The target was the bacterial very short patch repair endonuclease.

Target sequence: MVDVVSPAVRSRMMAGIRGKNTKPELIIRRGLHARGFRYVLHDNRLPGRPDLVFPKHRAVIFVHGCFWHGHCCHLFKLPSTRRDFWQKKINRNQQVDRNAIVAIKDAGWRYCVIWECGLKGREAMPVDLLLDRCSSWLRSKRRSYELLGARGR

Starting minibinder sequence: NLTDDQVSEYLMGMVFNGAPPESVALVMKLYIKSEKAEEDFAKDVVDIAEDPEKAKKYMDKVIKLSKQ

Predicted structure:
């Protein structure tokens, strides 16, 4: 019987399900903060619920786990049990992702997607290189950008 | 009010975020209702892991701790 979970524990469980405050997200925001960038976390006033919001640069960053967002890369495998449940969950997340991009673009914001495979696994780039590329994009006027593992070289 | 599927989803999130096996075992012990769901979760973690041997060691520890 699942009845001893405190409200705080339940909230953390739901946040984990939604993929907030993941290890890749922490690496990105800490690295960019160290480089002098200032951001707002999970600003609910913006459509699409971007992970990092940089008002000074009119830019947002989405940090995506490759499993949870079904990225076509070596970090994604569908679990062997409950495959319909997992496939439906991942499909829903991908639809949310597409809608978020449209909404952010329609609101006049620039966006970057950073995939987990750019930060971990055998196809990852050096963390400092990824952060430098992200920093360069933030300072630029480019409308969109994507950072991912070796296939994005 | 959480189903085993929902708890398994949360546990998967914990694993992907680098939770120590003690934390995963506690949640598993408290909230997974069936031994089959525990076995399925362990199999899924190993199946999707980048390093299956490391994942198996991790999940063996989780299962052992969840039985205490």
């Amino acid at each position: 019987m699942v009845d001893v979970v405190s409200p705080a524990v339940r909230s953390r469980m739901m946040a984990g399900i939604r993929g907030k405050n993941t290890k890749p997200e922490l690496i990105i925001r800490r690295g960019l903060h160290a480089r002098g960038f200032r951001y707002v976390l999970h600003d609910n006033r913006l459509p699409g619920r971007p992970d990092l919001v940089f008002p000074k640069h009119r830019a947002v960053i989405f940090v995506h786990g490759c499993f949870w967002h079904g990225h076509c890369c070596h970090l994604f495998k569908l679990p062997s049990t409950r495959r319909d449940f997992w496939q439906k969950k991942i499909n829903r997340n991908q639809q949310v992702d597409r809608n978020a991009i449209v909404a952010i673009k329609d609101a006049g914001w620039r966006y970057c997607v950073i995939w987990e495979c750019g930060l971990k696994g055998r196809e990852a780039m050096p963390v400092d290189l990824l952060l430098d590329r992200c920093s360069s994009w933030l300072r630029s006027k480019r409308r969109s950008y994507e950072l991912l593992g070796a296939r994005g070289r | 009010n959480l189903t085993d599927d929902q708890v398994s989803e949360y546990l998967m999130g914990m694993v992907f975020n680098g939770a120590p096996p003690e934390s995963v075992a506690l949640v598993m012990k408290l909230y997974i209702k069936s031994e089959k769901a525990e076995e399925d979760f362990a199999k899924d973690v190993v199946d999707i892991a980048e390093d299956p041997e490391k994942a198996k060691k991790y999940m063996d520890k989780v299962i052992k701790l969840s039985k205490q």

All structures, and the effect of every substitution on binding, were computed rather than measured.

In the first round, changing binder Tyr10 to Phe and Phe41 to Ser was computed to be strongly unfavorable. Tyr10, in helix 1, had rested against target Met13 and Ile17, while Phe41, in helix 3, had only grazed target Arg82. The variant could not be placed reliably on the target. Losing the large ring at position 41 may have weakened the binder's own fold, but this could not be separated from the loss of the tyrosine hydroxyl.

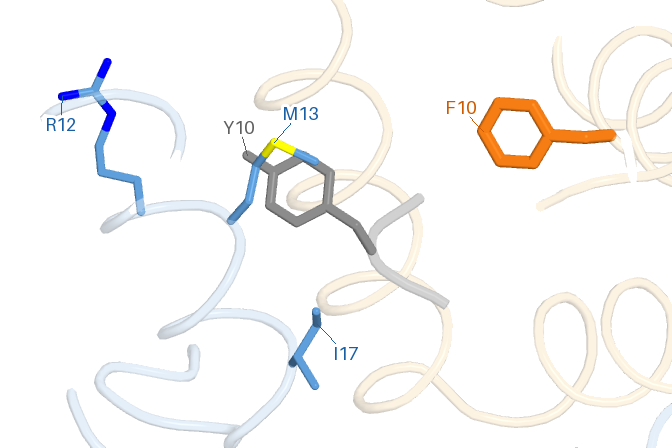
Binder Tyr10 to Phe, with the old side chain in gray, the new one in orange, and target Arg12, Met13 and Ile17 in blue. The close-ups each come from a single predicted structure, whose polar contacts are dashed; the discussion ignores those that don't recur across predictions.

Round 2 changed binder Asp44 to Lys, which was computed to be highly unfavorable. From helix 3, the aspartate had lain against target Pro79 and Thr81, hydrogen bonded to the Ser80 and Thr81 backbone and the Thr81 side chain, and formed a salt bridge with Arg82. Lysine gave no dependable complex, probably because it cannot accept hydrogen bonds and would repel the arginine.

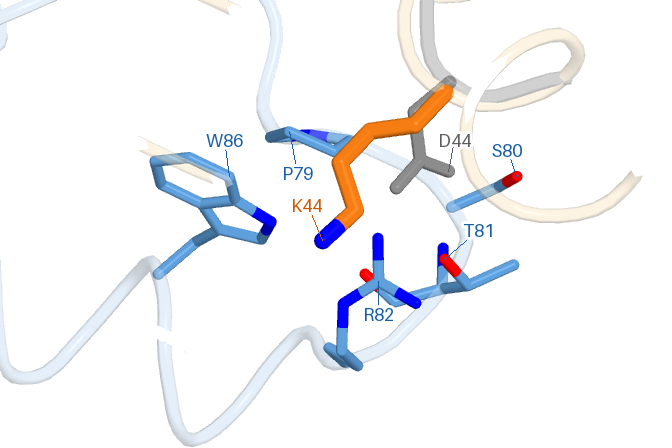
Binder Asp44 to Lys, with target Pro79, Ser80, Thr81 and Arg82.

Binder Glu9 to Arg and Asp47 to Glu, paired in round 3, were computed to be very unfavorable. Glu9, in helix 1, had sat among target Ile17, Trp68, Phe85 and Trp86 and paired its charge with Lys89. Asp47, in helix 3, had hydrogen bonded to target Ser80. No clear binding mode emerged, and the charge reversal beside Lys89 was a plausible but untested cause.

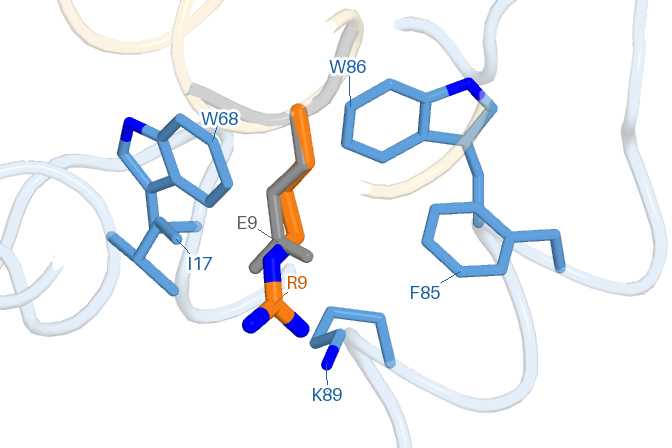
Binder Glu9 to Arg, with target Trp68, Phe85, Trp86 and Lys89.

In round 4, binder Phe16 to Leu was computed to be strongly favorable, and this variant replaced the start as the best design so far. The phenylalanine, in helix 1, had contacted target Phe67, whereas leucine reached both Phe67 and Trp68. A smaller, branched hydrophobic side chain apparently fitted these adjacent aromatic residues better than a rigid ring did.

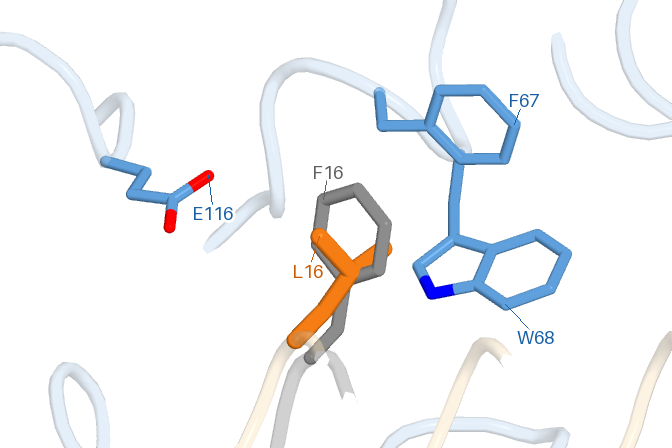
Binder Phe16 to Leu, with target Phe67, Trp68 and Glu116.

Round 5 added Leu2 to Tyr and Met12 to Arg to the Leu16 binder, with a result computed to be highly unfavorable. Leu2, in the N-terminal loop, had touched target Met13, and Met12, in helix 1, had nestled against target Phe67, Trp68 and Trp86. The variant's position on the target was uncertain. Placing a charge in that aromatic cluster was probably costly, although the bulkier residue at position 2 may have contributed.

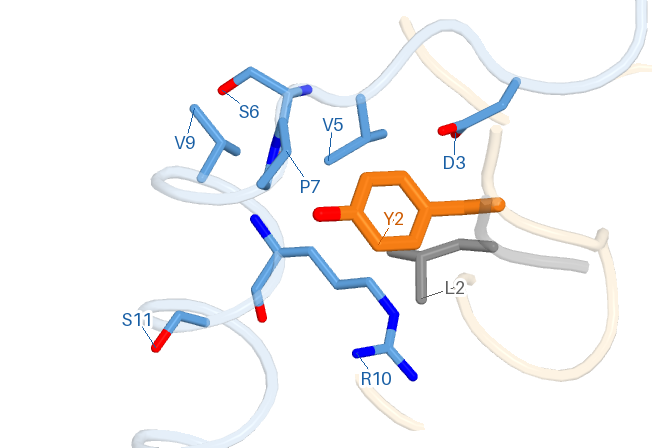
Binder Leu2 to Tyr, with target Val5, Pro7, Val9 and Arg10.

For round 6, binder Glu9 to Asp with Lys33 to Met was computed to be strongly unfavorable. Glu9 had combined nonpolar contacts with its salt bridge to target Lys89, while Lys33, in a loop, had only brushed target Val2. No reliable complex was obtained. Aspartate keeps the charge but is one methylene shorter, so reach may have mattered, though the two substitutions were not separated.

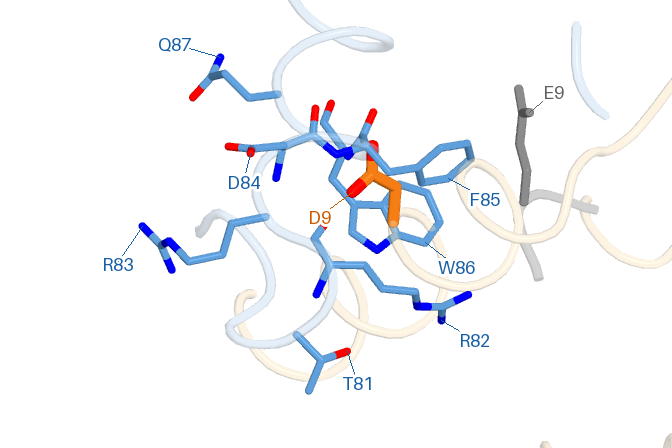
Binder Glu9 to Asp, with target Arg82, Phe85 and Trp86.

Binder Asp44 to Tyr, in round 7, was computed to be very unfavorable. In the best design so far, Asp44 had engaged the target loop from Pro79 to Arg82 and also hydrogen bonded to target Trp86. Tyrosine left the binding mode unresolved, presumably because a large neutral ring could not stand in for a compact carboxylate.

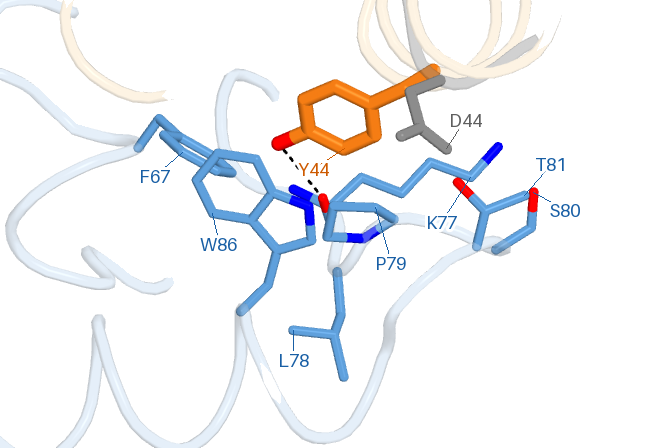
Binder Asp44 to Tyr, with target Pro79, Ser80, Thr81 and Trp86.

Round 8 combined binder Tyr10 to Ile with Asp44 to Glu and was computed to be highly unfavorable. Tyr10 had covered target Met13 and Ile17, and Asp44 had held the backbone of target Ser80 and Thr81. The variant could not be positioned with confidence. Glutamate's extra length might have misaligned the hydrogen bonds, but this round alone could not assign the loss to either substitution.

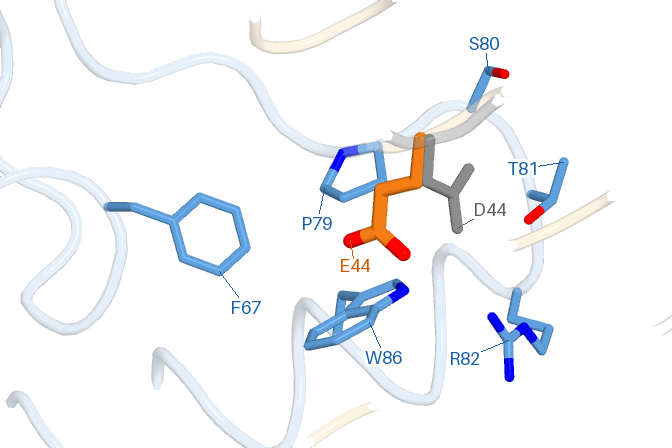
Binder Asp44 to Glu, with target Ser80, Thr81, Arg82 and Trp86.

In round 9, binder Asp44 to Gln was computed to be strongly unfavorable. No trustworthy arrangement replaced the aspartate's contacts with target Ser80, Thr81, Arg82 and Trp86. Glutamine can hydrogen bond but is longer and uncharged, which suggested that polarity alone was insufficient here.

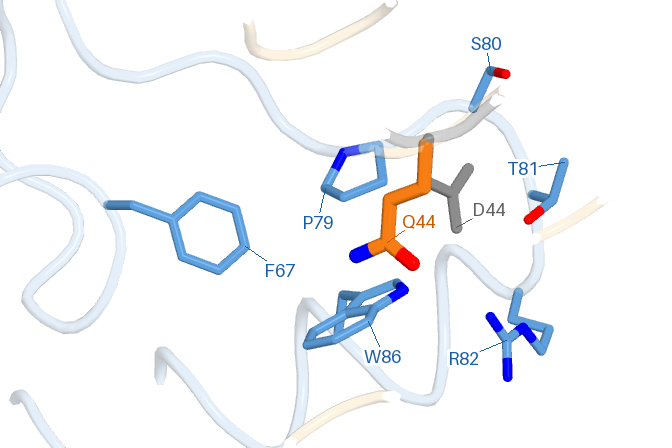
Binder Asp44 to Gln, with target Ser80, Thr81, Arg82 and Trp86.

Round 10 combined binder Tyr10 to Ile with Ser23 to Glu, a pair that was computed to be favorable and was carried forward with Leu16. Isoleucine preserved the contacts with target Met13 and Ile17. In helix 2, Ser23 had made no consistent contact, whereas glutamate lay along target Val9 and Arg12 and formed a salt bridge with the latter. Binder Tyr31 meanwhile lost its packing against target Val4 and Val5. The new charge pair may have supplied the gain, though it was not tested alone. The tolerance of Ile10 here pointed to Glu44 as the likelier problem in round 8.

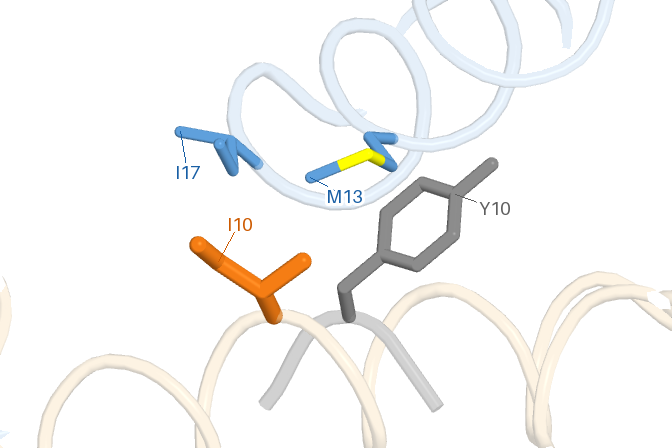
Binder Tyr10 to Ile, with target Met13 and Ile17.

Binder Met12 to Arg, made alone in round 11, was computed to be very unfavorable. Methionine had again lain against target Phe67, Trp68 and Trp86, and arginine yielded no well-defined complex. This supported the inference that the aromatic cluster suited a flexible nonpolar side chain better than a charged one.

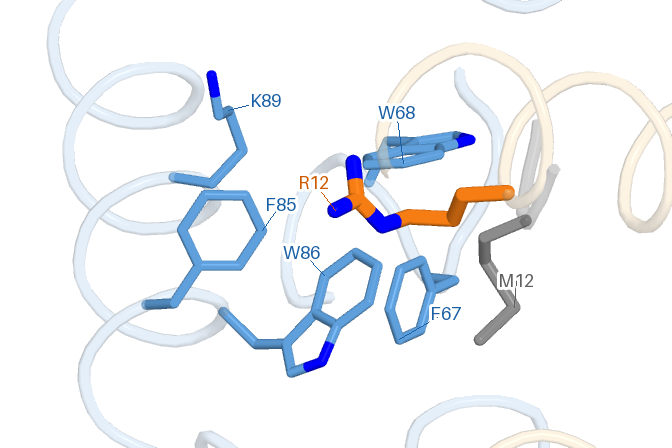
Binder Met12 to Arg, with target Phe67, Trp68 and Trp86.

In round 12, binder Gly13 to Ser together with Tyr31 to Phe was computed to be strongly unfavorable. Gly13, in helix 1, had made glancing contact with target Gly16 and Trp68, and Tyr31, in helix 2, had by then come to rest on target Met1. The variant had no reliable placement. There may have been no room for a side chain at position 13, but the contacts did not settle the cause.

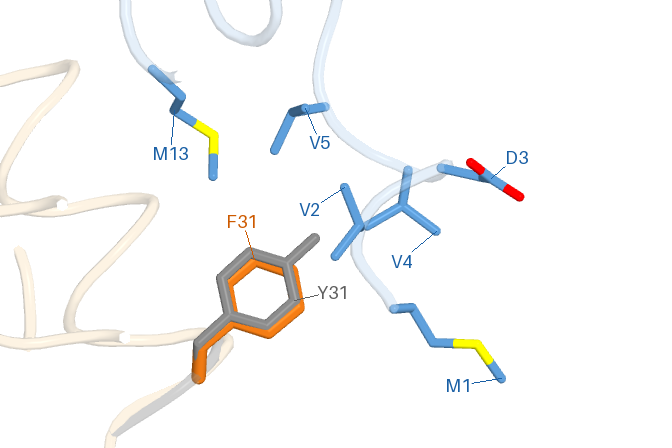
Binder Tyr31 to Phe, with target Met1, Val4 and Val5.

Round 13 changed binder Glu9 to Ile, which was computed to be highly unfavorable. Glutamate had lain against target Trp68 and Phe85 while pairing with Lys89, and isoleucine gave no convincing binding mode. Taken with the arginine and aspartate variants, this suggested that the position needed both length and negative charge.

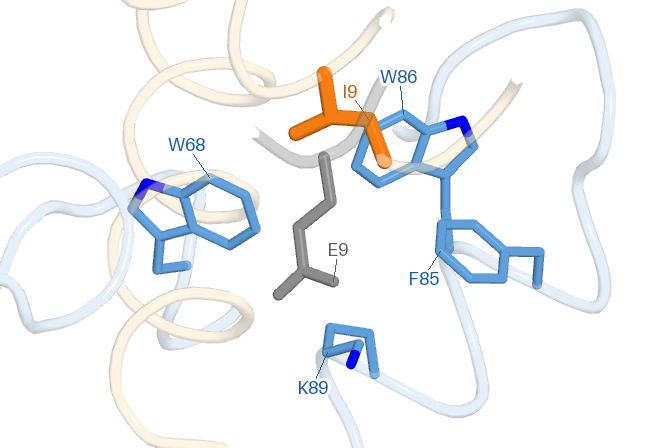
Binder Glu9 to Ile, with target Trp68, Phe85, Trp86 and Lys89.

Binder Met14 to Phe and Asp44 to Glu, in round 14, were together computed to be very unfavorable. The binder shifted on the target. Met14, in helix 1, had touched target Met13, but phenylalanine met Trp68, Trp86 and Lys89 instead. Glu44 left the target loop that aspartate had held and only skimmed target Ile17. Binder Glu9, Met12 and Asp40 also lost their respective contacts with target Phe85, Phe67 and Thr81. Either substitution could have driven the displacement.

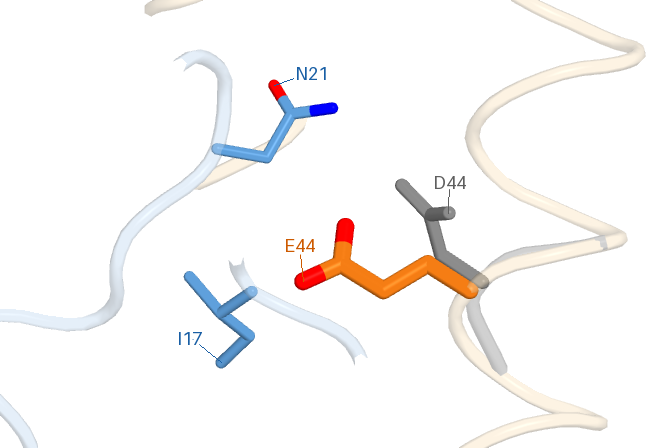
Binder Asp44 to Glu, with target Ile17 and Asn21.

In round 15, binder Asp47 to Lys with Ala49 to Ser was computed to be favorable, and both entered the best design so far. Lysine, like aspartate, hydrogen bonded to target Ser80, but it also lay along Pro79 and Ser80 and bonded to the Leu78 backbone. In the following binder loop, Ala49 had scarcely reached target Lys77, whereas Ser49 made a backbone hydrogen bond to it. Elsewhere, binder Asp4 gained a salt bridge with target Arg82, and binder Met12 lost contact with target Trp68. The added contacts together seemed to outweigh that loss and the nearness of Lys47 to the like-charged target Arg83.

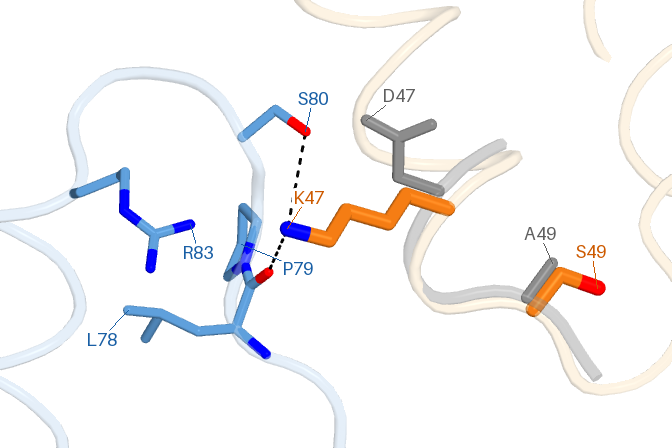
Binder Asp47 to Lys and Ala49 to Ser, with target Leu78, Pro79, Ser80 and Arg83.

Round 16 introduced binder Met14 to Tyr and Asp40 to His, a combination computed to be strongly unfavorable. Met14 had contacted target Met13, and Asp40, in helix 3, had contacted target Thr81. The complex could not be modelled reliably. An aromatic ring may have been too bulky at position 14, but here, as in round 14, a second substitution confounded the result.

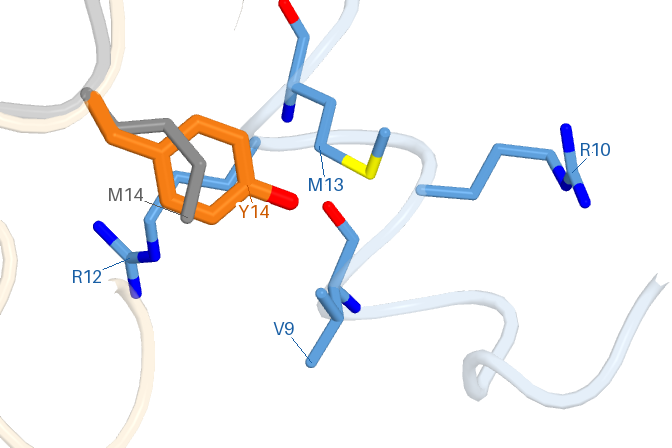
Binder Met14 to Tyr, with target Val9, Arg10, Arg12 and Met13.

The best design overall was that of round 15, carrying Tyr10 to Ile, Phe16 to Leu, Ser23 to Glu, Asp47 to Lys and Ala49 to Ser. It was computed to be far more favorable than the start, and its interface was predicted with confidence.

Final minibinder sequence: NLTDDQVSEILMGMVLNGAPPEEVALVMKLYIKSEKAEEDFAKDVVKISEDPEKAKKYMDKVIKLSKQ

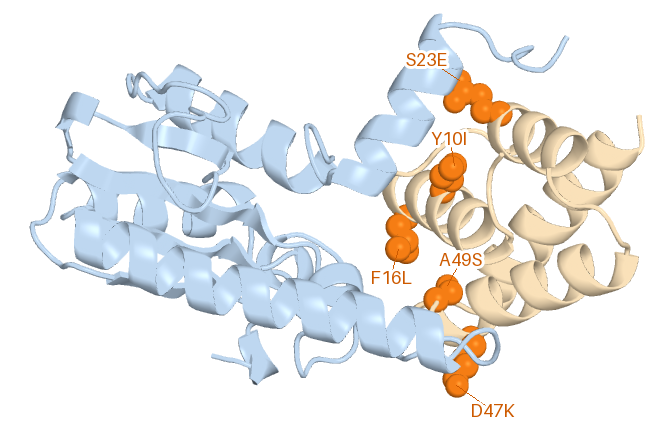
The whole final complex, with the target in pale blue, the binder in pale orange, and side chains that differ from the start as orange spheres.

Overall, the predictions favored a binder with nonpolar, nonaromatic side chains on helix 1: Met12 and Leu16 against the target's Phe67, Trp68 and Trp86 cluster, and Ile10 and Met14 against target Met13. They also favored acidic residues facing the target's basic ones, with Glu9 at Lys89, Glu23 at Arg12, Asp4 and Asp5 at Arg82, and Glu50 at Arg122. The target loop from Lys77 to Thr81 was best matched by the short carboxylate of binder Asp44, supported by hydrogen bonds from Lys47 and Ser49 and nonpolar contact from Ile48. The predictions argued against replacing binder Asp44 or Glu9 and against arginine at position 12. Less certainly, because the evidence came from paired substitutions, they disfavored an aromatic ring at position 14 and serine at position 13 or 41.